Scientist: The serine of the Asp-Ser-Leu motif, where such proteins carry their phosphopantetheine arm, lies in the site on our target, a Streptomyces acyl carrier protein. The binder is an antibody Fv.

Target: MDRVQITETVRECVTELIGTTAFSDDDLLADHGLDSLAGVELTLNLEDRFDITFGDDELSFEHFSKVDTIVGLIEAKLGRTVPG

Starting design: VH: QVQLVQSGAEVKKPGSSVKVSCKASGGSLKTRPVSWVRQAPGQGLEWMGWILLKLGVLNYAQKFQGRVIITADESSNTAYMELNSLKSEDTAVYYCAKGPDRSSSGGGGVSRYLLPIWGQGTMVTVSS VL: DIVLTQTPLSLPVSLGDQASISCRSSQSSQSFSGSNNLHWYLQKPGQSPKLLIYKFSNRFSGVPDRFSGSGSGTDFTLKISRVEAEDLGVYFCSQIPRYLITTFGAGTKLELK

A model of the two together, with the target as the first chain:
């Protein structure tokens, strides 16, 4: 997936939780209605949508505060190749 | 492999409280949601709530809001469920359950919010 | 609130039979990511529930391939191609709607005739 596709998917996940598309990729999502419950949902939904697992040190509200930050984290995880 | 070991059976009077413990071994419960689910005799499964200790977030089923307190302690690797103002209809087996053990980066699998790992259950009997 | 309706509530079988258990969700087929995924648990007599199938059709680790899940929209099915004695117990379907509220169906008891 390229960054545009990742960004679109992340924005879909956020929109489904907060009910609006009226936010930019560098906005704090907490300012747009992403409360702590929805934040937990977001992290778990992203794992499911991208078929990834966030590490223990990655599970924090700081890492999931903005669309741009989330996209960067997902790009790093999808760019890793682990021979099976 | 992670095991969840719950505290022993309890007999309680109406109006009292019970606190059930759920100790994890073989893995931390800090970064996986821990849910509490109960089952009255001959009945189905009833979800009560979850806690995700790492983020300090929890949610309770509306039916139990105001009567249930779910907590977890990192140092003892133990989750707790306290149910207050007990009634006879609270007689049930109480289970803790948690998400999968793995916290790997990379390949996917069973989502962290699913419940593959269950405690043995704790029978709580509420009778006068 | 989501309601999961399982049918039948009791399913008597002989060993070796095919078995089919249905689950219908009151949740619409259009929902945000993951909330309409359907999962199955098995509770054998005297045991804790165990995860059997996740995300419609994926078998959890150690689950035999005689178990298969299918379905779309609001209608889902669990099938057992050849029932064995170890398969007896109560099967619960489950969804996890908003706020990670885990919902269970009432259960289908698979039992010997």
């Amino acid at each position: 997936m390229d960054r545009v596709q990742i960004t679109e998917t992340v924005r879909e996940c956020v929109t489904e939780l907060i009910g609006t598309t009226a936010f930019s990729d560098d906005d704090l999502l907490a300012d747009h209605g992403l409360d702590s419950l929805a934040g937990v949902e977001l992290t778990l939904n992203l794992e499911d949508r991208f078929d990834i697992t966030f590490g223990d040190d990655e599970l924090s509200f700081e890492h999931f505060s903005k669309v741009d930050t989330i996209v960067g984290l997902i790009e790093a995880k999808l760019g890793r190749t682990v021979p099976g | 492999q992670v095991q969840l070991v719950q505290s022993g059976a309890e007999v309680k009077k109406p109006g009292s409280s019970v606190k059930v413990s759920c100790k994890a071994s073989g893995g931390s419960l800090k970064t996986r949601p821990v849910s509490w689910v109960r089952q009255a005799p001959g009945q189905g499964l009833e979800w009560m709530g979850w806690i995700l200790l790492k983020l300090g977030v929890l949610n309770y089923a509306q039916k139990f809001q105001g009567r249930v307190i779910i907590t977890a302690d990192e140092s003892s690797n133990t989750a707790y469920m306290e149910l207050n103002s007990l009634k006879s209809e609270d007689t049930a087996v109480y289970y803790c359950a948690k998400g999968p053990d793995r916290s790997s980066s990379g390949g996917g699998g069973v989502s962290r919010y699913l419940l593959p790992i269950w405690g043995q259950g704790t029978m709580v009997t509420v009778s006068s | 609130d989501i309601v999961l309706t399982q049918t039948p509530l009791s399913l008597p079988v002989s060993l070796g039979d095919q078995a089919s258990i249905s689950c219908r969700s009151s949740q619409s087929s259009q929902s945000f990511s993951g909330s309409n995924n359907l999962h199955w648990y098995l509770q054998k007599p005297g045991q804790s529930p165990k995860l059997l199938i996740y995300k419609f059709s994926n078998r959890f680790s150690g689950v035999p391939d005689r178990f298969s899940g299918s379905g779309s929209g609001t209608d889902f099915t669990l099938k057992i191609s050849r029932v064995e004695a170890e398969d007896l117990g109560v099967y619960f379907c489950s969804q996890i709607p908003r706020y990670l509220i885990t919902t269970f169906g009432a259960g289908t008891k698979l039992e010997l005739k």

Colleague: The structures are predicted, and every verdict on binding is computed from them, not measured. H: and L: mark the heavy and light chains, numbered sequentially, and target residues have no prefix. Each variant is compared with the template, the best design so far.

Scientist: What comes of H:Leu58 to Met with H:Arg112 to Phe? The leucine grazes Leu37. The arginine, in CDR-H3, lies against Leu44, pairs with Glu47 and hydrogen-bonds to the Phe54 backbone.

Colleague: Predicted affinity decreases. Methionine still grazes Leu37, while the ring meets Leu44, Asn45 and Asp48 in a shifted pose. Losing arginine's polar bonds may be the cost, though the swaps are not separated.

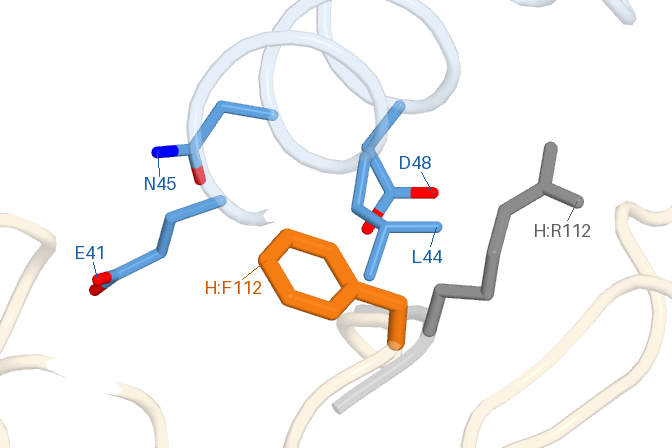
H:Arg112 to Phe near Glu41, Leu44, Asn45 and Asp48, with the old binder overlaid on the new pose, the old side chain gray, the new one orange and target residues blue. Each close-up shows one of several predicted models, with close polar atoms joined by dashes; the text counts only contacts that most of the models share.

Scientist: H:Val57, in CDR-H2, nestles among Ser36, Leu37, Val40 and Phe61. What about H:Val57 to His?

Colleague: That is predicted to be very damaging. The binder moves, and histidine keeps only Ser36 and Val40. A larger, polar ring probably fits this greasy patch poorly.

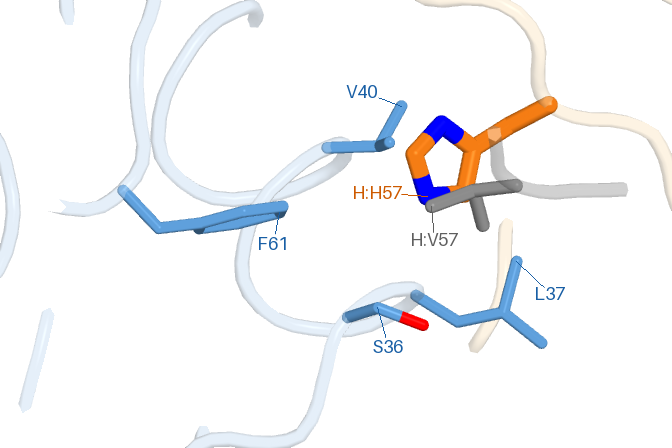
H:Val57 to His with Ser36, Leu37, Val40 and Phe61.

Scientist: And L:Lys55 to Arg, where the CDR-L2 lysine forms a salt bridge with Asp48?

Colleague: It is predicted to be harmless, with no real gain. Arginine pairs with Asp51 instead, apparently an even trade.

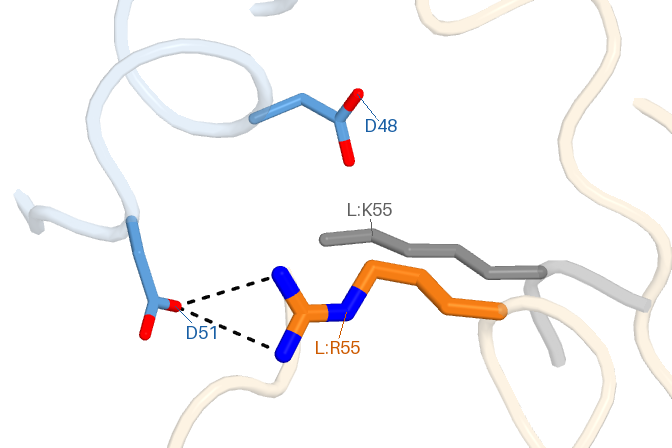
L:Lys55 to Arg with Asp48 and Asp51.

Scientist: Take H:Arg112 to Ile with H:Tyr113 to Phe. Both old residues touch Leu44, and the arginine also holds Glu47 and Phe54.

Colleague: The variant is inferior by the score. Isoleucine only brushes Glu47 and Leu59, and phenylalanine settles on Val40. The missing charge is a plausible cause, but either swap could contribute.

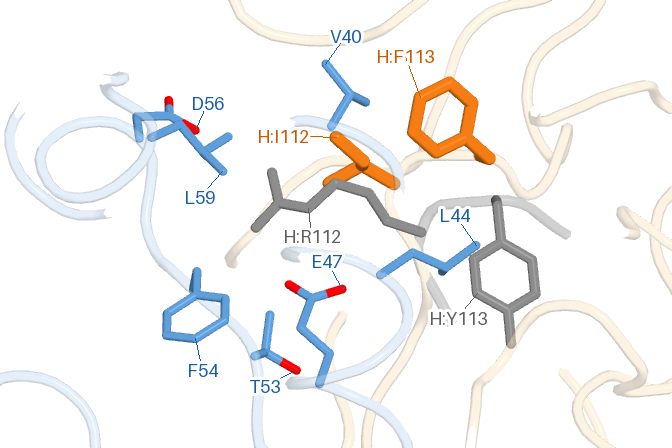
H:Arg112 to Ile and H:Tyr113 to Phe near Val40, Leu44, Glu47 and Leu59.

Scientist: How about H:Pro33 to Trp with H:Leu52 to Pro? The CDR-H1 proline skims Leu44, and the CDR-H2 leucine covers Val40 and Leu59.

Colleague: Together they are predicted to diminish binding sharply. Tryptophan reaches Val40 and Leu44, but the new proline misses Leu59, and H:Val57 loses Phe61. Added bulk or a constrained backbone could be disturbing CDR-H2.

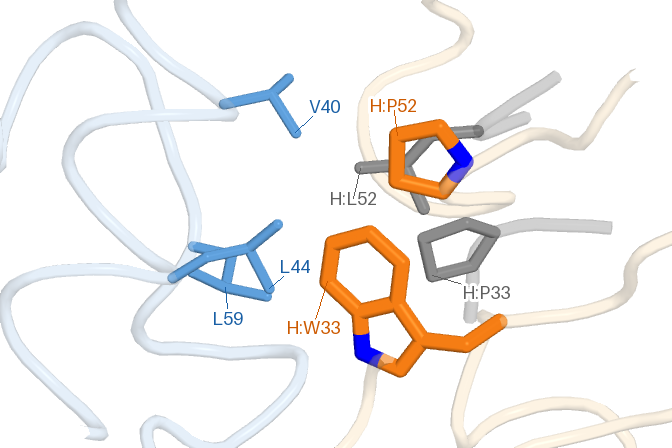
H:Leu52 to Pro and H:Pro33 to Trp with Val40, Leu44 and Leu59.

Scientist: H:Leu55 rests on Leu59, Ser60 and Phe61. What does H:Leu55 to Ser do?

Colleague: It is predicted to be harmful. Serine finds no lasting partner and the pose changes. It is probably too short to cover these hydrophobic side chains.

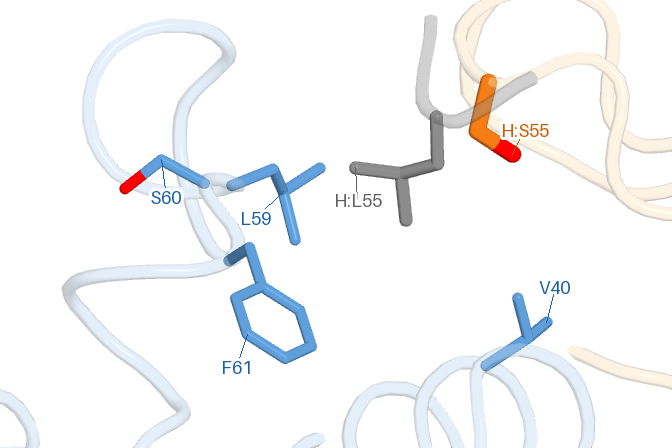
H:Leu55 to Ser with Val40, Leu59, Ser60 and Phe61.

Scientist: What of H:Ser111 to Thr, where the serine just brushes Leu44?

Colleague: Predicted affinity decreases. Threonine makes no stable contact, the binder shifts, and H:Trp50 loses Val40. Perhaps the loop accommodates a larger side chain poorly here.

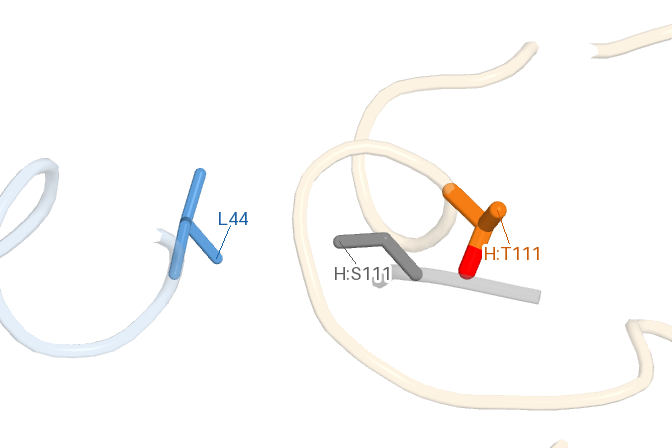
H:Ser111 to Thr beside Leu44.

Scientist: And H:Ser104 to Asp with H:Ser111 to Leu? These serines lightly touch Thr53 and Leu44, respectively.

Colleague: The pair is predicted to be damaging. Neither new residue engages the target, and CDR-H2 loses packing on Val40 and Leu59. Bulk at H:111 or negative charge near an acidic target might be responsible.

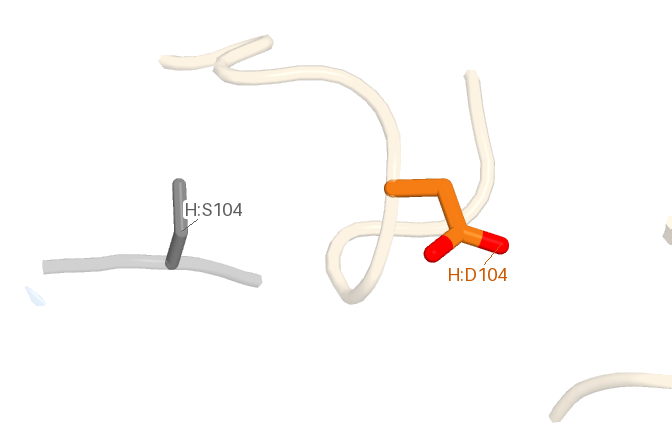
H:Ser104 to Asp, with the old binder overlaid on the new pose and no target residue close enough to draw.

Scientist: In CDR-L1, L:Phe32 leans on Glu16. How does L:Phe32 to Asn fare?

Colleague: It is predicted to boost binding, and this variant becomes the template. Asparagine has no firm contact, but the pose shifts. H:Lys30 gains a salt bridge with Asp56 and H:Thr31 reaches Leu59, while L:Lys55 releases Asp48 and H:Arg112 releases Phe54. Removing the ring may let the heavy chain seat better.

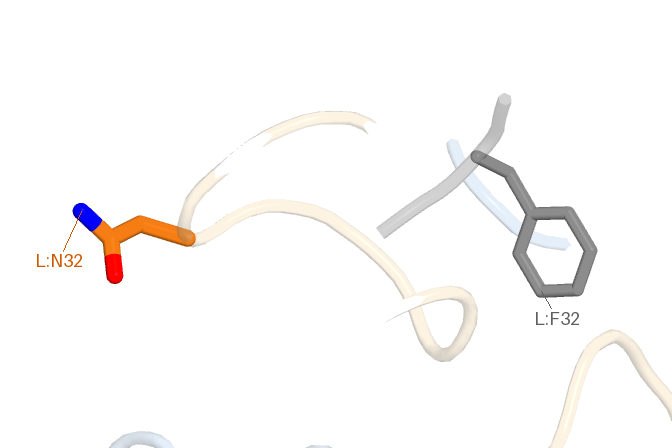
L:Phe32 to Asn, with the old binder overlaid on the new pose and no target residue within drawing range.

Scientist: Consider H:Leu58 to Ile with H:Asp101 to Gly. The leucine grazes Leu37, and the aspartate's backbone hydrogen-bonds to Thr53.

Colleague: They are predicted to be tolerated, with little change, so the template stays. Isoleucine still grazes Leu37 and glycine lets go of Thr53, suggesting that bond is dispensable.

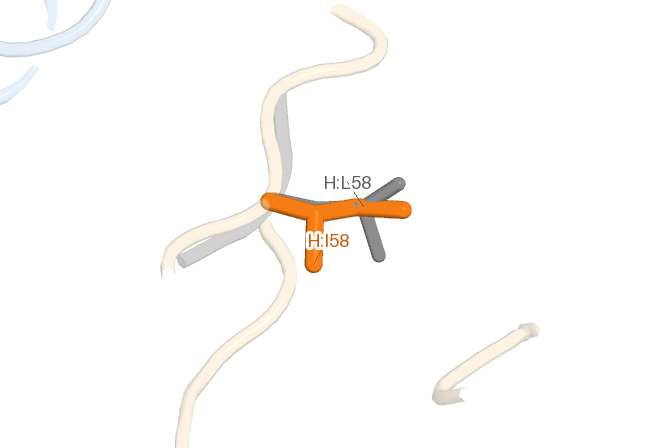
H:Leu58 to Ile, with no target residue near enough to show.

Scientist: What about H:Gly106 to Pro with H:Tyr113 to Ser? The glycine skims Asp51. The tyrosine now lies against Glu41, Leu44 and Asn45, hydrogen-bonding to Asn45.

Colleague: Predicted affinity increases, and both swaps enter the template. Proline has no settled contact and serine only brushes Leu44, so the contacts do not explain the gain. Proline might stiffen the glycine-rich loop, or serine might relieve crowding, but neither is tested alone.

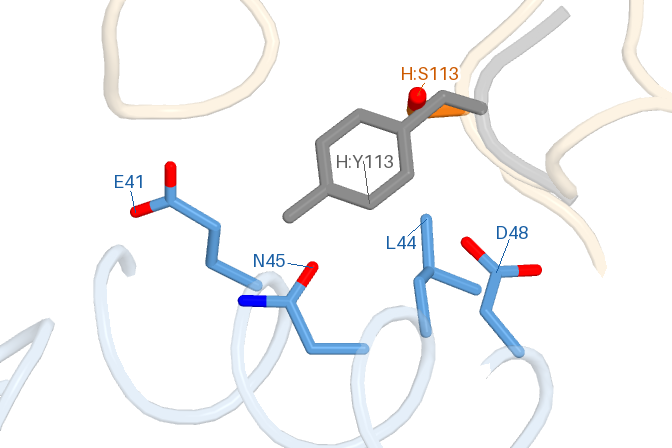
H:Tyr113 to Ser with Glu41, Leu44, Asn45 and Asp48.

Scientist: L:Asn32 is only faintly in touch with Glu16. And L:Asn32 to Gly?

Colleague: It is level by the score and is not kept. Glycine makes no lasting contact, which fits the idea that shedding the ring matters more than adding asparagine.

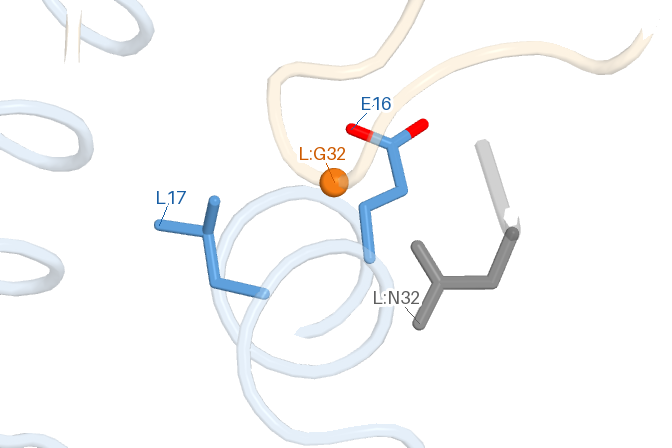
L:Asn32 to Gly near Glu16 and Leu17, with the old binder overlaid on the new pose.

Scientist: L:Leu100, in CDR-L3, sits against Glu41 and Leu44. What happens with L:Leu100 to Val?

Colleague: Predicted affinity holds steady, as does the template. Valine touches the same residues, so a shorter hydrophobic side chain seems sufficient.

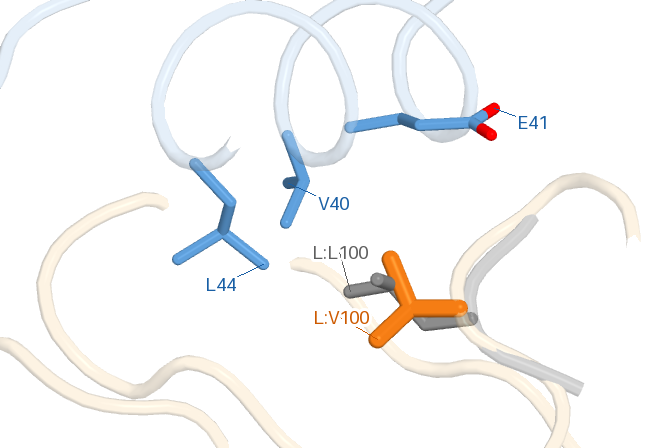
L:Leu100 to Val with Val40, Glu41 and Leu44.

Scientist: Take H:Thr31 to Trp with H:Lys54 to Trp. Both old residues contact Asp56 and Leu59, and the lysine binds both the carboxylate and the backbone of Asp56.

Colleague: That variant is far inferior by the score. H:Trp31 touches Asp56, H:Trp54 meets Leu59 and Ser60, and the pose moves. H:Lys30 also loses Asp56, although H:Arg32 picks it up. The large rings probably disrupt the close fit around that aspartate.

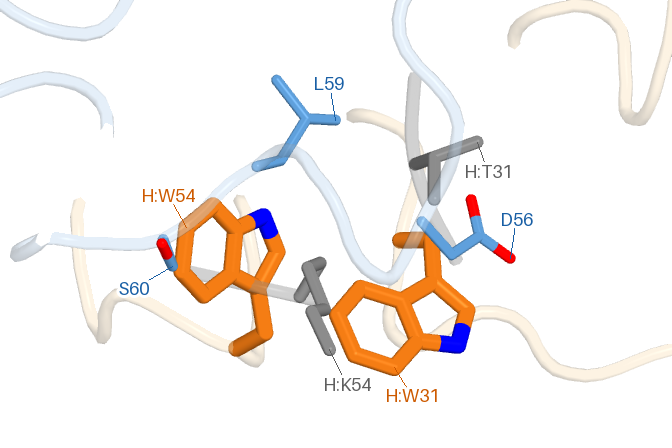
H:Lys54 to Trp and H:Thr31 to Trp with Asp56, Leu59 and Ser60.

Scientist: And H:Lys54 to Arg alone, at that same contact with Asp56 and Leu59?

Colleague: It is predicted to be very harmful. Arginine keeps the salt bridge and Leu59, but its backbone partner becomes Phe54. H:Lys30 and H:Thr31 lose their packing on Asp56, so lysine's shape seems to matter as well as its charge.

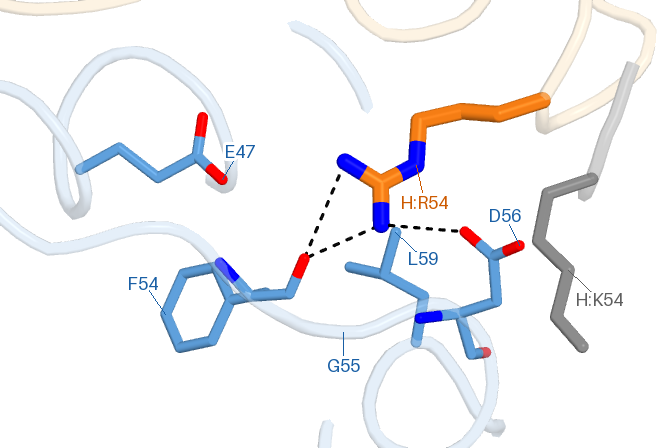
H:Lys54 to Arg with Glu47, Phe54, Gly55, Asp56 and Leu59.

Scientist: H:Leu55 still covers Leu59, Ser60 and Phe61. What does H:Leu55 to Ala give?

Colleague: Predicted affinity decreases. Alanine merely grazes Val40 and Leu59, while H:Thr31 and H:Leu52 come off Leu59. Taken with serine, this suggests the position needs hydrophobic reach.

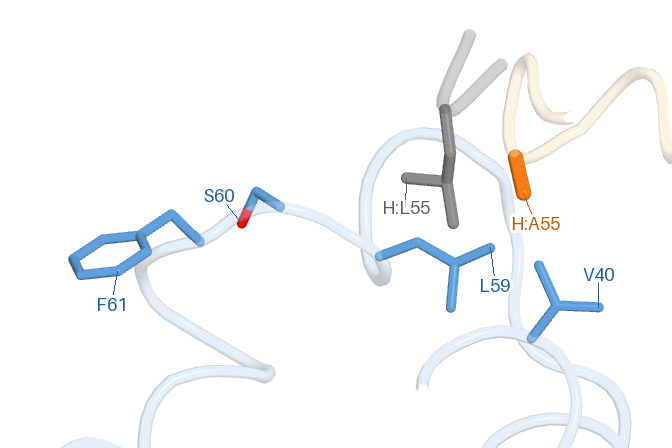
H:Leu55 to Ala with Val40, Leu59, Ser60 and Phe61.

Scientist: H:Arg112 now lies along Leu44, Glu47 and Asp48, pairs with Asp48 and Asp51, and hydrogen-bonds to the Ile52 backbone. What about H:Arg112 to Phe by itself?

Colleague: The swap is predicted to diminish binding greatly. The ring moves to Val40, Glu41 and Leu44 as the pose shifts, presumably because it cannot satisfy the acidic cluster.

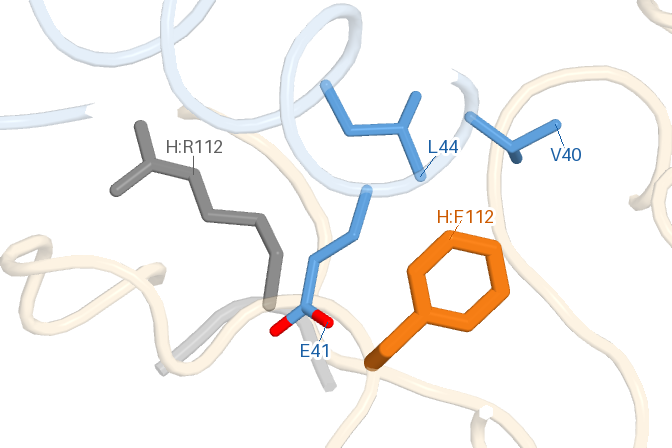
H:Arg112 to Phe with Val40, Glu41 and Leu44.

Scientist: And H:Arg112 to His, facing that same cluster?

Colleague: It is predicted to be damaging, though less so than phenylalanine. Histidine retains Glu47 and the hydrogen bond from its own backbone to Asp48, but forms no salt bridge. Shorter and mostly neutral, it probably cannot stand in for arginine.

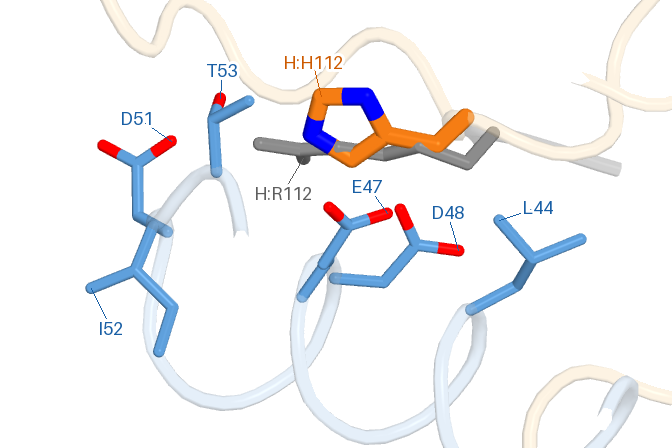
H:Arg112 to His with Leu44, Glu47, Asp48, Asp51, Ile52 and Thr53.

Scientist: Which design is best overall?

Colleague: The one carrying L:Phe32 to Asn, H:Gly106 to Pro and H:Tyr113 to Ser. It is far superior to the start by the score, with a confidently predicted interface.

Final design: VH: QVQLVQSGAEVKKPGSSVKVSCKASGGSLKTRPVSWVRQAPGQGLEWMGWILLKLGVLNYAQKFQGRVIITADESSNTAYMELNSLKSEDTAVYYCAKGPDRSSSPGGGVSRSLLPIWGQGTMVTVSS VL: DIVLTQTPLSLPVSLGDQASISCRSSQSSQSNSGSNNLHWYLQKPGQSPKLLIYKFSNRFSGVPDRFSGSGSGTDFTLKISRVEAEDLGVYFCSQIPRYLITTFGAGTKLELK

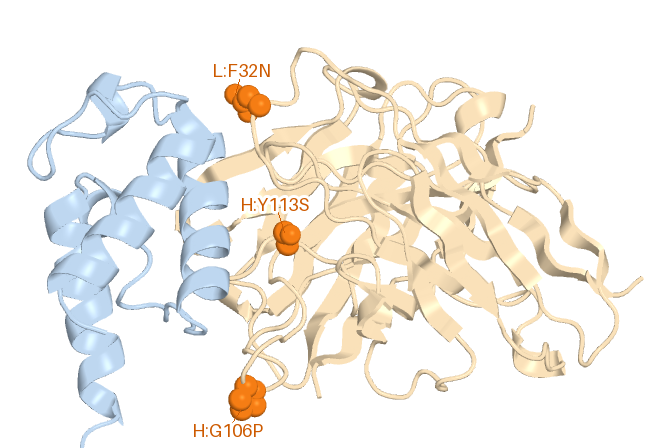
The whole final complex, with the target pale blue, the binder pale orange and side chains that differ from the start as orange spheres.

Scientist: So what does this target want from a binder?

Colleague: The predictions favor hydrophobic cover for Leu37, Val40, Leu59 and Phe61, supplied by H:Trp50, H:Leu52, H:Leu55 and H:Val57. Leucine is preferred over small residues at H:55, and valine over histidine at H:57. Against Glu41 and Leu44, either leucine or valine serves at L:100.

Around that patch they favor well-placed positive charge: arginine at H:112 for Asp48 and Asp51, and lysine specifically at H:54 for Asp56. H:Lys30, H:Arg32 and L:Arg98 also pair with acids, though they are not tested by swaps.

They favor a small residue at L:32, serine at H:111, and H:Pro106 together with H:Ser113. They weigh against shortening H:Leu55, neutralizing H:Arg112, and the paired swaps that bring tryptophan into CDR-H1.